Designing a nanobody against a bacterial inorganic diphosphatase

The target, inorganic diphosphatase: MNTRASRLSDLDPIDSANECINVVIETPRGARTKLAYDRERAAFVVKKVLPQGMSFPFDFGFIPSTAGDDGDPLDVLVLMDEPVPIGTVVPSRLIGVIEAVQTEKDGEEEENHRIIAVSEACELFAQVRKLADLPDAVTAQIEHFFISYNEQAGKKFEPTARSGRKRAEKILEQGRRRRGHRGRKKARAERSR

The starting nanobody, numbered sequentially along its chain: EVQLLESGGGLVQAGDSLRLSCAASGRTFVFFDMGWFRQAPGKEREFVAAIDLGGSITYYADSVKGRFTISRDNAKNTVYLQMNSLKPEDTAIYYCAALPLFYSPGGVSAKGVEYWGQGTQVTVSS

Computed backbone of the complex, before any changes:
Amino acid sequence: MNTRASRLSDLDPIDSANECINVVIETPRGARTKLAYDRERAAFVVKKVLPQGMSFPFDFGFIPSTAGDDGDPLDVLVLMDEPVPIGTVVPSRLIGVIEAVQTEKDGEEEENHRIIAVSEACELFAQVRKLADLPDAVTAQIEHFFISYNEQAGKKFEPTARSGRKRAEKILEQGRRRRGHRGRKKARAERSR
Amino acid sequence: EVQLLESGGGLVQAGDSLRLSCAASGRTFVFFDMGWFRQAPGKEREFVAAIDLGGSITYYADSVKGRFTISRDNAKNTVYLQMNSLKPEDTAIYYCAALPLFYSPGGVSAKGVEYWGQGTQVTVSS
């Protein structure tokens, strides 16, 4: 019987005690250094340093045990009173999603949605229940951050819709299914060698 | 959609202290970093101090560092500027400002401000 230490990317995506999601924070609000969890090394690694004058507008992380179209876990911006250290698990409620299309350097387009959530421990934003409860200026600034962020990498980020909690929940459930499906495909491929 | 109203200005002598207040109206105050700018006669509006939406991260212009303290009370929708050891060079109209979410440490340009207050006059005589 093999026993492994738990990896952060394998945690339960759902906090059933509080009926909310778990988010693992990779890059805190105000940081210029983008960090990402490396599952193989079980560690956070530096991905890039943002240009002077750019920083993450809110804590940025992922929902464990999910996969997007690119195979990476679903990304989430988490509204909180204060930024938290990297690797912190933050129980959060979904409030919506900024739907977007990203055009890669080679011209290929892919969906690159940004889920928005509020920490269950947050007092400042306790009354924010849906994306529309944020001022339009705040949501626009989040969109402009990702536009600028991708532009400096030679990519185009085009917001297409600001959608509610139900759409975010559908994206989450699809991401949970993709992770399960990919796990079965990987295990089957390994056995058939 | 945020309205800002400054108070607490006045005429004081060099070495005195003043406390400025900025009352915000509207439900969106807690979503903004907040700041103070000032404009002396014949000069451009300049950055004085900023505080993040959580209240724990502050920034100051070099000319006021150690003398001025910015704070906020999110329960009262209010920002404060405690100004100690005032100098004649501090004479200006002081403006409260709602700031963009991602600004650089070390100062915020007036061009990036989302909402301005009306201003309050501070005059420091020698």

Nothing here is measured: every structure and every effect on binding is a model's prediction.

1. Problem: Our first template, the design to beat, is the starting nanobody. Its F32 in CDR1 grazes target V138, L53 in CDR2 packs against target F125, and G112 in CDR3 has no steady contact. Are F32Y, L53Y and G112L worth keeping? Solution: Yes, predicted binding improves, and this candidate becomes the template. Y53 packs against target R29, F58, L124 and F125, and hydrogen-bonds to R29 and the M80 backbone. Y32 brushes target P135, while L112 finds no steady partner. Tyrosine's ring and hydroxyl plausibly suit the mixed greasy and polar patch around 53, though no change is isolated.

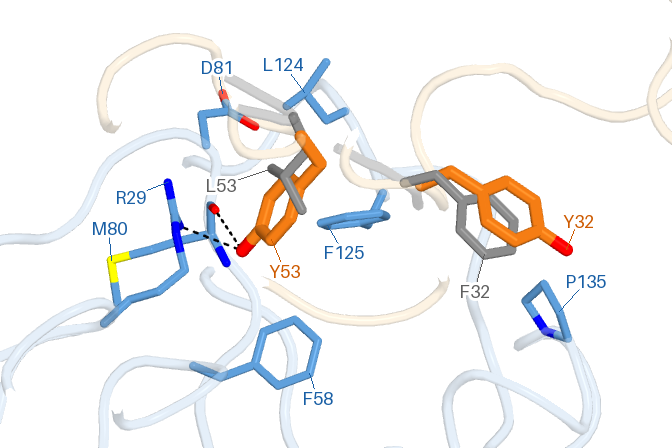
L53Y and F32Y near target R29, M80, F125 and P135, with old side chains gray, new ones orange and target residues blue. The close-ups each come from a single predicted structure, whose polar contacts are dashed; the text goes by what most predictions agree on, which may be fewer bonds.

2. Problem: In CDR1, R27 has no steady contact and F31 lies against target F125, V128, L134 and P135; E114 in CDR3 skims target A137. Do R27Y, F31T and E114G improve affinity? Solution: No, predicted affinity drops sharply, and no reliable complex emerges. Small, polar threonine may cover F31's hydrophobic patch poorly, but either other change could contribute.

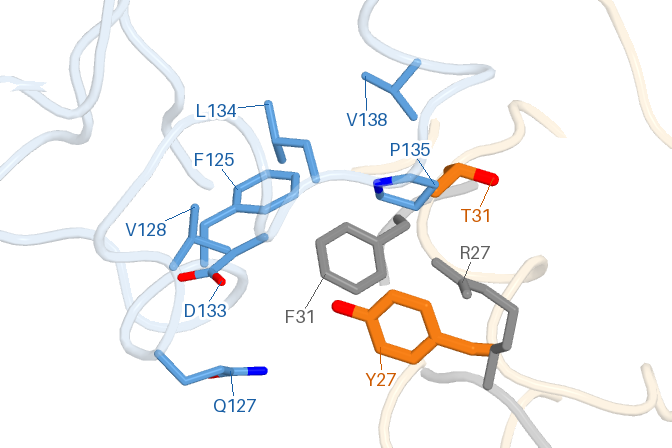
F31T and R27Y with target F125, V128, L134 and P135.

3. Problem: V30 in CDR1 rests on target L124, and F102 in CDR3 just reaches target S55. Are V30G and F102I likely to harm binding? Solution: No, they are predicted to help, and both join the template. G30 brushes target F125, I102 brushes target P57, and binder Y103 now packs on P57. Meanwhile binder F31 loses target L134, Y53 loses target F58, and S56 loses its hydrogen bond to target E82. These contacts do not readily explain the gain.

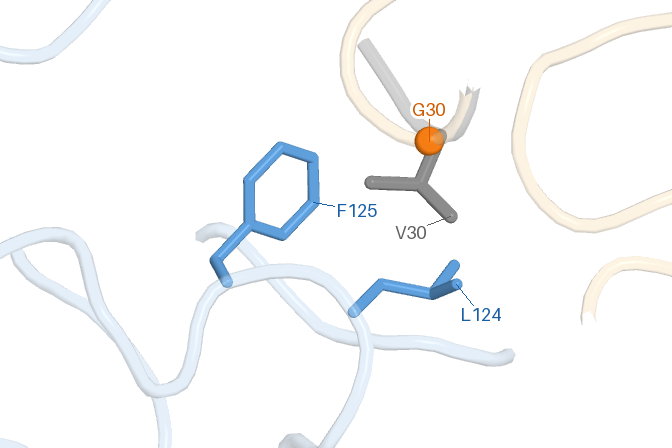
V30G beside target L124 and F125.

4. Problem: P100 in CDR3 sits against target A137, V138 and Q141, with binder E114 skimming A137. Would P100F and E114V hurt the interaction? Solution: Yes, they are predicted to hurt it badly, leaving the binding position uncertain. Compact proline may fit this helix surface and brace the loop as phenylalanine cannot, although E114V clouds the inference.

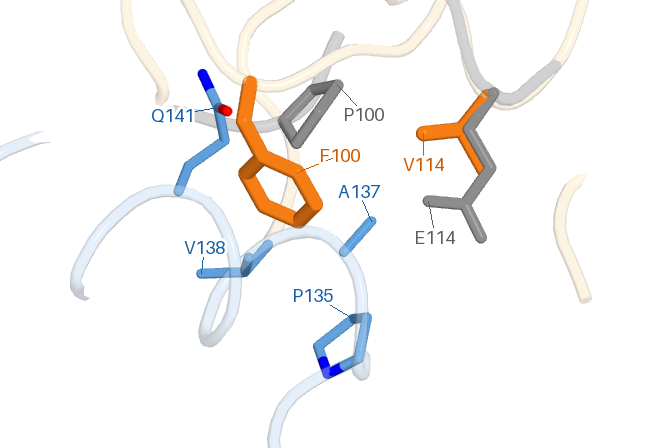
P100F and E114V overlaid on the template's pose, near target A137, V138 and Q141.

5. Problem: P105 in CDR3 packs against target G53. How should the P105S candidate rank against the template? Solution: Above it in predicted binding, so it takes over. S105 forms a backbone-to-backbone hydrogen bond with target G53, while binder Y103 gives up one to the backbone of target H144. Proline lacks an amide hydrogen and restricts the chain, so serine probably lets the two backbones pair.

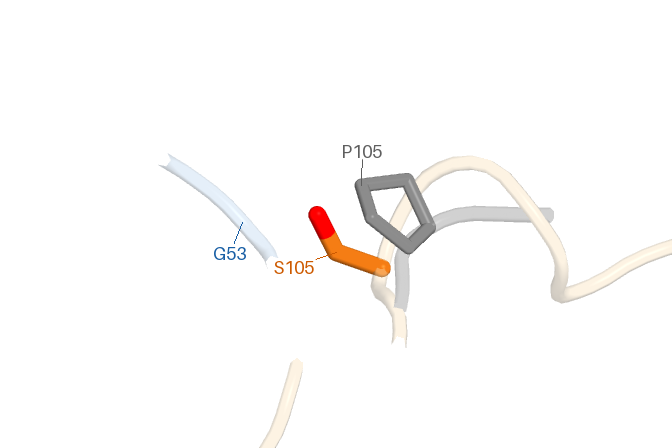
P105S beside target G53.

6. Problem: Binder F31 now covers target F125, V128 and P135, and G107 in CDR3 has no steady contact. With F31M and G107S, does the nanobody hold on more tightly? Solution: Yes, the modelled grip tightens, and both changes enter the template. M31 keeps the same partners, and S107 gains none. Flexible methionine may settle better into this hydrophobic patch, or serine may steady the loop; the contacts cannot tell us which.

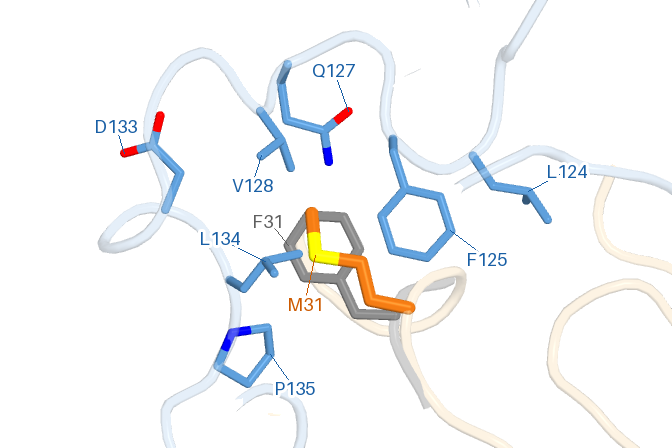
F31M among target F125, V128 and P135.

7. Problem: Binder M31 covers that patch, while Y53 packs on target R29, L124 and F125 and hydrogen-bonds to R29 and M80. Would the reversions M31F and Y53L be worth adopting? Solution: No, predicted binding declines steeply, with no dependable placement. Earlier templates accommodate F31, so suspicion falls on leucine, which cannot make tyrosine's hydrogen bonds. Yet the starting design carries both residues, so context probably matters too.

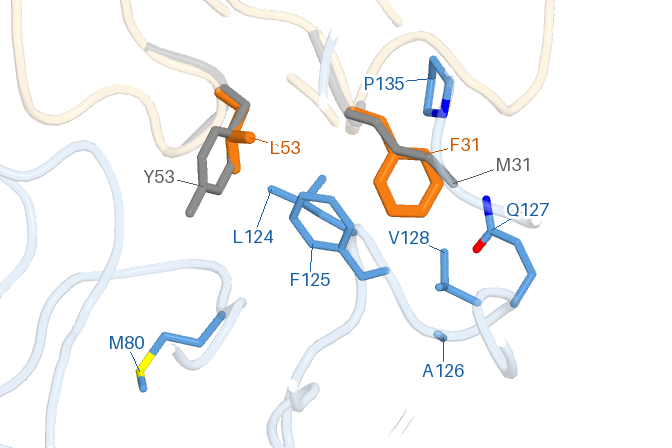
M31F and Y53L overlaid on the template's pose, near target M80, F125 and V128.

8. Problem: Besides Y53 with those contacts, the binder has Y59 in CDR2 grazing target S55, and S104 in CDR3 grazing target G53 and M54. Can Y53N, Y59R and S104V raise affinity? Solution: No, predicted affinity falls heavily, and the model cannot place the nanobody with confidence. Asparagine can hydrogen-bond but lacks tyrosine's reach and packing surface, which is one possible cause among three changes.

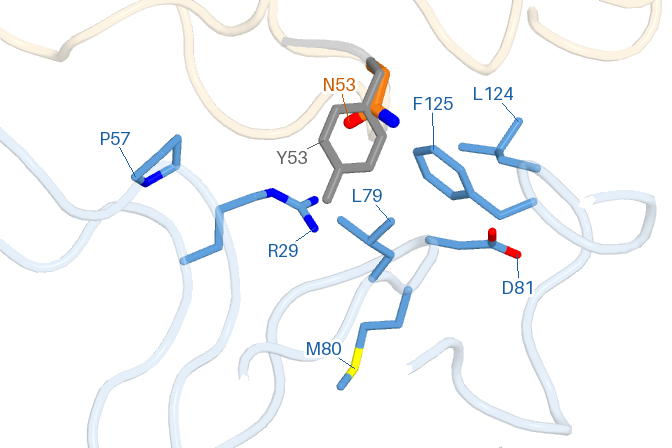
Y53N overlaid on the template's pose, near target R29, M80, L124 and F125.

9. Problem: Binder Y32 rests on target P135, and S56 in CDR2 skims target R29, E82 and P83. Binder Y103 packs against target M54, P57, Q141, H144 and F145 and pairs backbones with S55. Are Y32D, S56R and Y103F likely to be harmful? Solution: Yes, the prediction is much worse and offers no trustworthy complex. Y103F keeps the ring, so the new charges, aspartate by nonpolar P135 and arginine near R29, are tempting but unproven explanations.

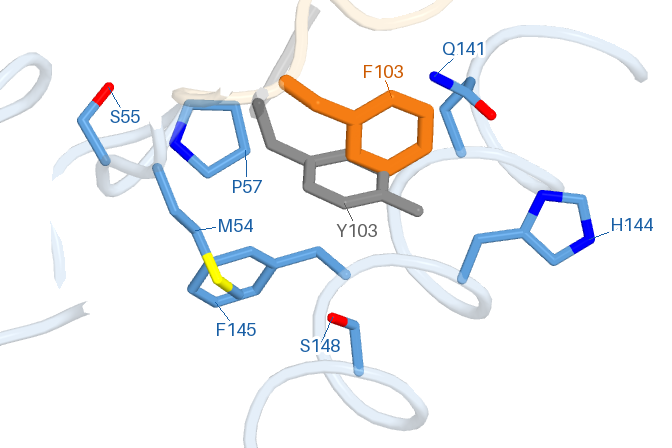
Y103F overlaid on the template's pose, among target M54, P57, H144 and F145.

10. Problem: Binder Y32 lies on target P135, and L112 by now packs against target Q141. Should we expect Y32K and L112Y to hurt? Solution: Yes, modelled binding suffers greatly, and the arrangement is unresolved. Both charged replacements at 32 appear in much weaker candidates, suggesting that P135 prefers a ring as its neighbour, though neither is tested alone.

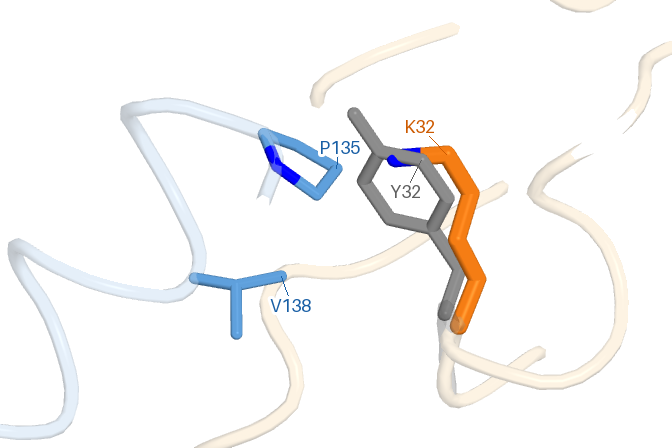
Y32K overlaid on the template's pose, near target P135 and V138.

11. Problem: Binder R27 has no steady partner, while I57 in CDR2 packs against target R29 and G30. Where does a candidate with R27G and I57D rank? Solution: Far below the template in predicted binding, without a credible docking position. Aspartate might seem a natural partner for arginine, but it gives up the nonpolar surface that probably makes this contact work. Glycine could also loosen CDR1.

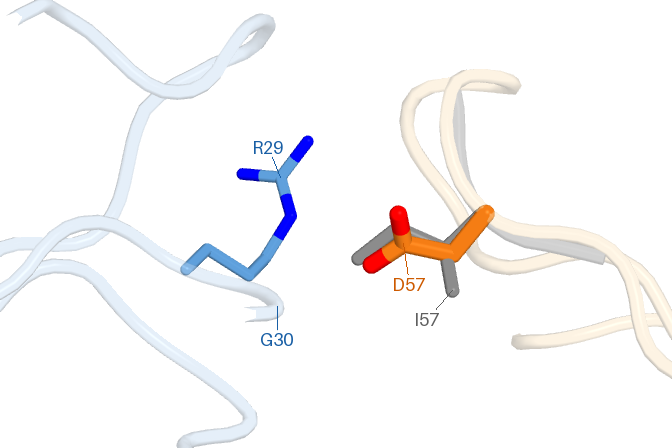
I57D overlaid on the template's pose, beside target R29 and G30.

12. Problem: L101 in CDR3 packs on target P57 and I142, and its backbone hydrogen-bonds to Q141. Binder Y103 lies between target M54 and F145, and R27 remains unengaged. Do R27Y, L101F and Y103R tighten the hold? Solution: No, the predicted grip loosens drastically, and no clear pose remains. Phenylalanine may crowd leucine's space, and arginine may be too polar for a largely hydrophobic site; we cannot separate the effects.

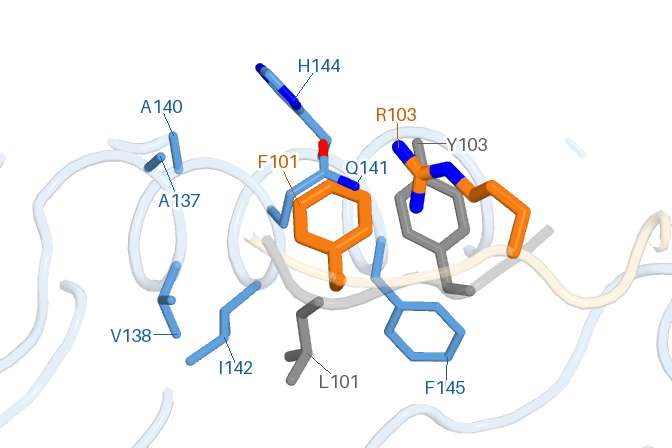
Y103R and L101F overlaid on the template's pose, near target Q141, I142 and F145.

13. Problem: Binder P100 touches target A137, V138 and Q141. Is P100Y alone worth keeping? Solution: No, computed binding declines greatly. Y100 packs on target P135, A137 and V138, but binder M31 and Y32 both lose P135, and M31 also loses target V128. New contacts from binder Y59, L101 and S104 to target S55, Q141 and M54, respectively, do not compensate. The large ring seems to displace CDR1, so bulk may also explain the P100F candidate.

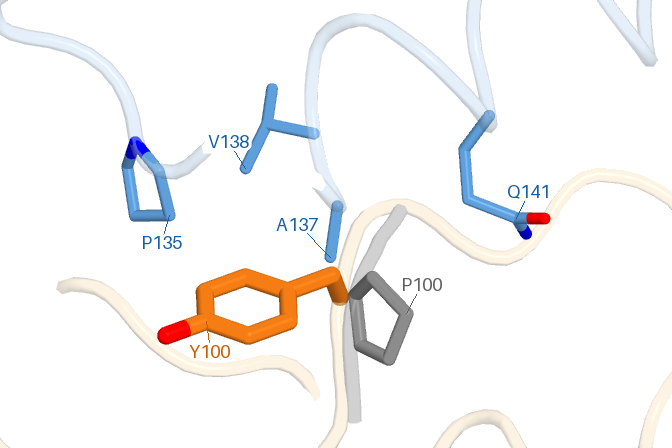
P100Y near target P135, A137, V138 and Q141.

14. Problem: Binder I57 leans on target R29 and G30. Does I57L improve affinity? Solution: No, predicted affinity is about steady, and the template keeps isoleucine. L57 packs on the same residues, suggesting that nonpolar bulk matters more here than the exact branching.

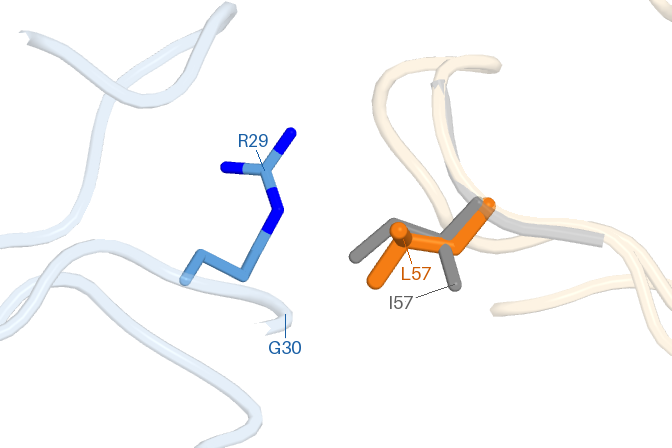
I57L beside target R29 and G30.

15. Problem: G54 in CDR2 lightly touches target R29, D81, E82 and L124, and binder E114 skims target A137. Are G54T and E114M likely to do harm? Solution: Yes, they are predicted to be very harmful, and the complex is poorly defined. Glycine may permit a close approach or a turn that threonine obstructs, though losing the glutamate could also matter.

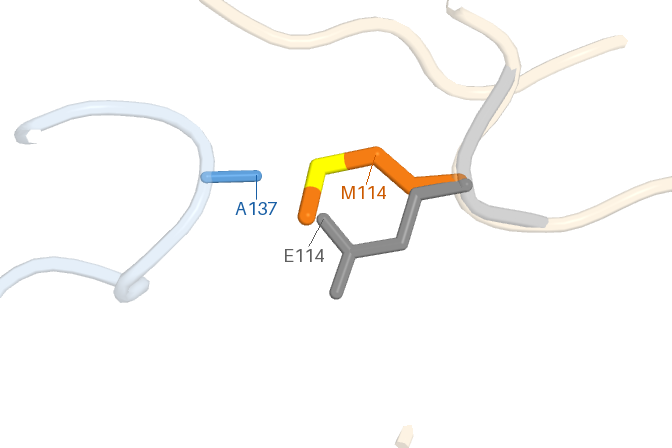
E114M overlaid on the template's pose, beside target A137.

16. Problem: Take binder G54 again, at the same acidic target loop, along with the unengaged R27. Will R27F and G54F hurt the interaction? Solution: Yes, the model expects severe damage and finds no convincing placement. As with threonine, there may be no room for a side chain at 54. However, every candidate replacing R27 also fares badly, so an indirect role for it remains possible.

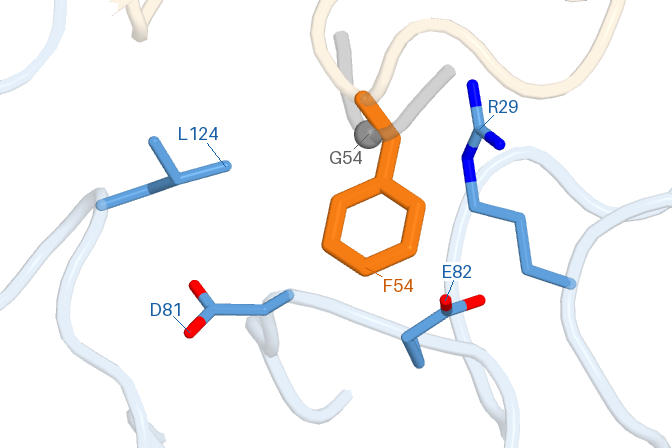
G54F near target R29, D81, E82 and L124.

17. Problem: Binder Y103 spans target M54, P57, Q141, H144 and F145, whereas E114 only brushes target A137. How do Y103S and E114W compare with the template? Solution: They rank far below it in predicted binding, with the pose in doubt. Serine retains a hydroxyl but probably cannot fill the ring's space; tryptophan's share of the loss is unknown.

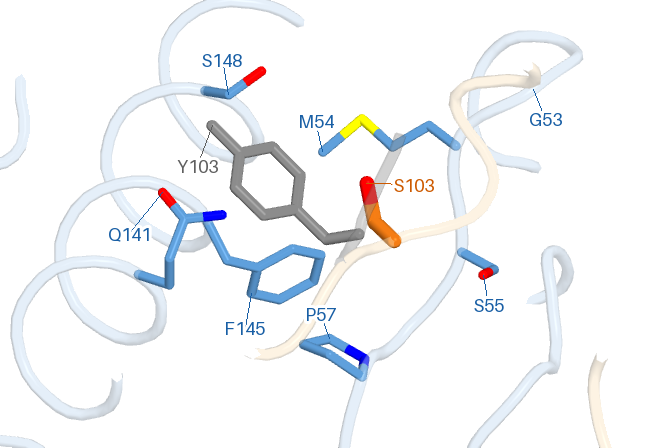
Y103S overlaid on the template's pose, near target M54, P57, Q141 and F145.

18. Problem: Binder Y103 combines that broad packing with a backbone bond to target S55. Does Y103A alone give a firmer grip? Solution: No, the modelled grip is far looser. A103 still bonds to S55 through its backbone, but the ring's packing disappears. Binder L101 loses target P57 and its hydrogen bond to Q141, and I57 loses target G30. Fresh packing by binder Y53, L101 and S104 does not make up for this, so the tyrosine side chain appears to be an anchor.

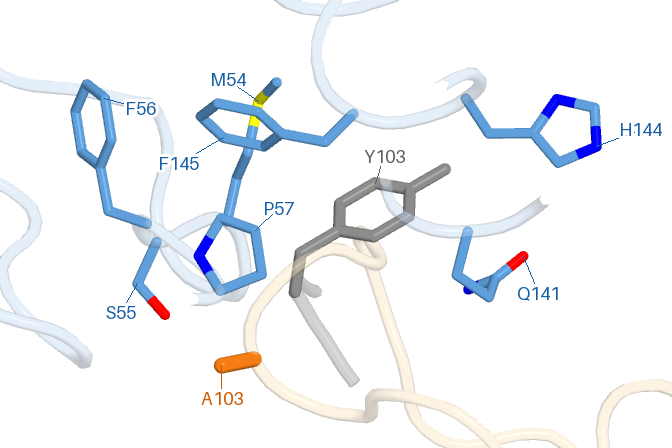
Y103A among target M54, S55, P57, H144 and F145.

The best design is candidate 6, carrying V30G, F31M, F32Y, L53Y, F102I, P105S, G107S and G112L. Its predicted binding is far better than the starting nanobody's, and its interface is modelled with confidence.

Its sequence: EVQLLESGGGLVQAGDSLRLSCAASGRTFGMYDMGWFRQAPGKEREFVAAIDYGGSITYYADSVKGRFTISRDNAKNTVYLQMNSLKPEDTAIYYCAALPLIYSSGSVSAKLVEYWGQGTQVTVSS

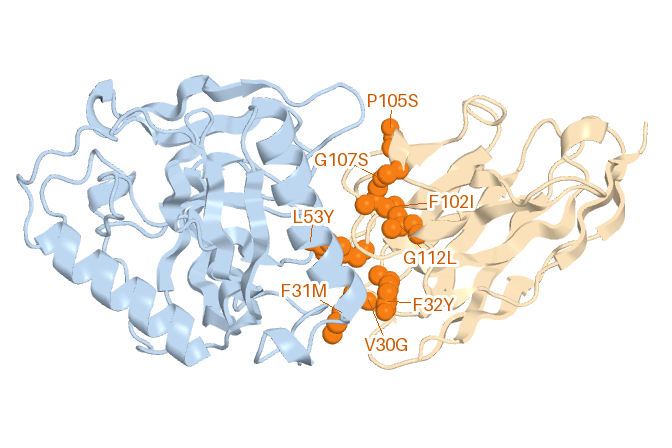
The whole final complex, with the target pale blue, the binder pale orange and side chains that differ from the start as orange spheres.

What, then, does this target want? In CDR3, the predictions favor tyrosine at 103 against target M54, P57, H144 and F145, compact proline at 100 against the target helix, and serine at 105 pairing backbones with target G53. Leucines at 101 and 112 add packing on target I142 and Q141, respectively.

In CDR2, they favor tyrosine at 53 for both packing and hydrogen bonding, with isoleucine or leucine at 57. Both positions meet target R29, which also forms a salt bridge with binder D52. In CDR1, they favor hydrophobic methionine at 31 over target F125, V128 and P135, with T28 and Y32 also on P135. Framework N74 rests on target L124.

The predictions argue most directly against a bulky ring at binder position 100 and against stripping the ring from 103. With less certainty, because those changes come in groups, they discourage charge at 32 or 57, shrinking 53, enlarging G54, and replacing R27 or E114.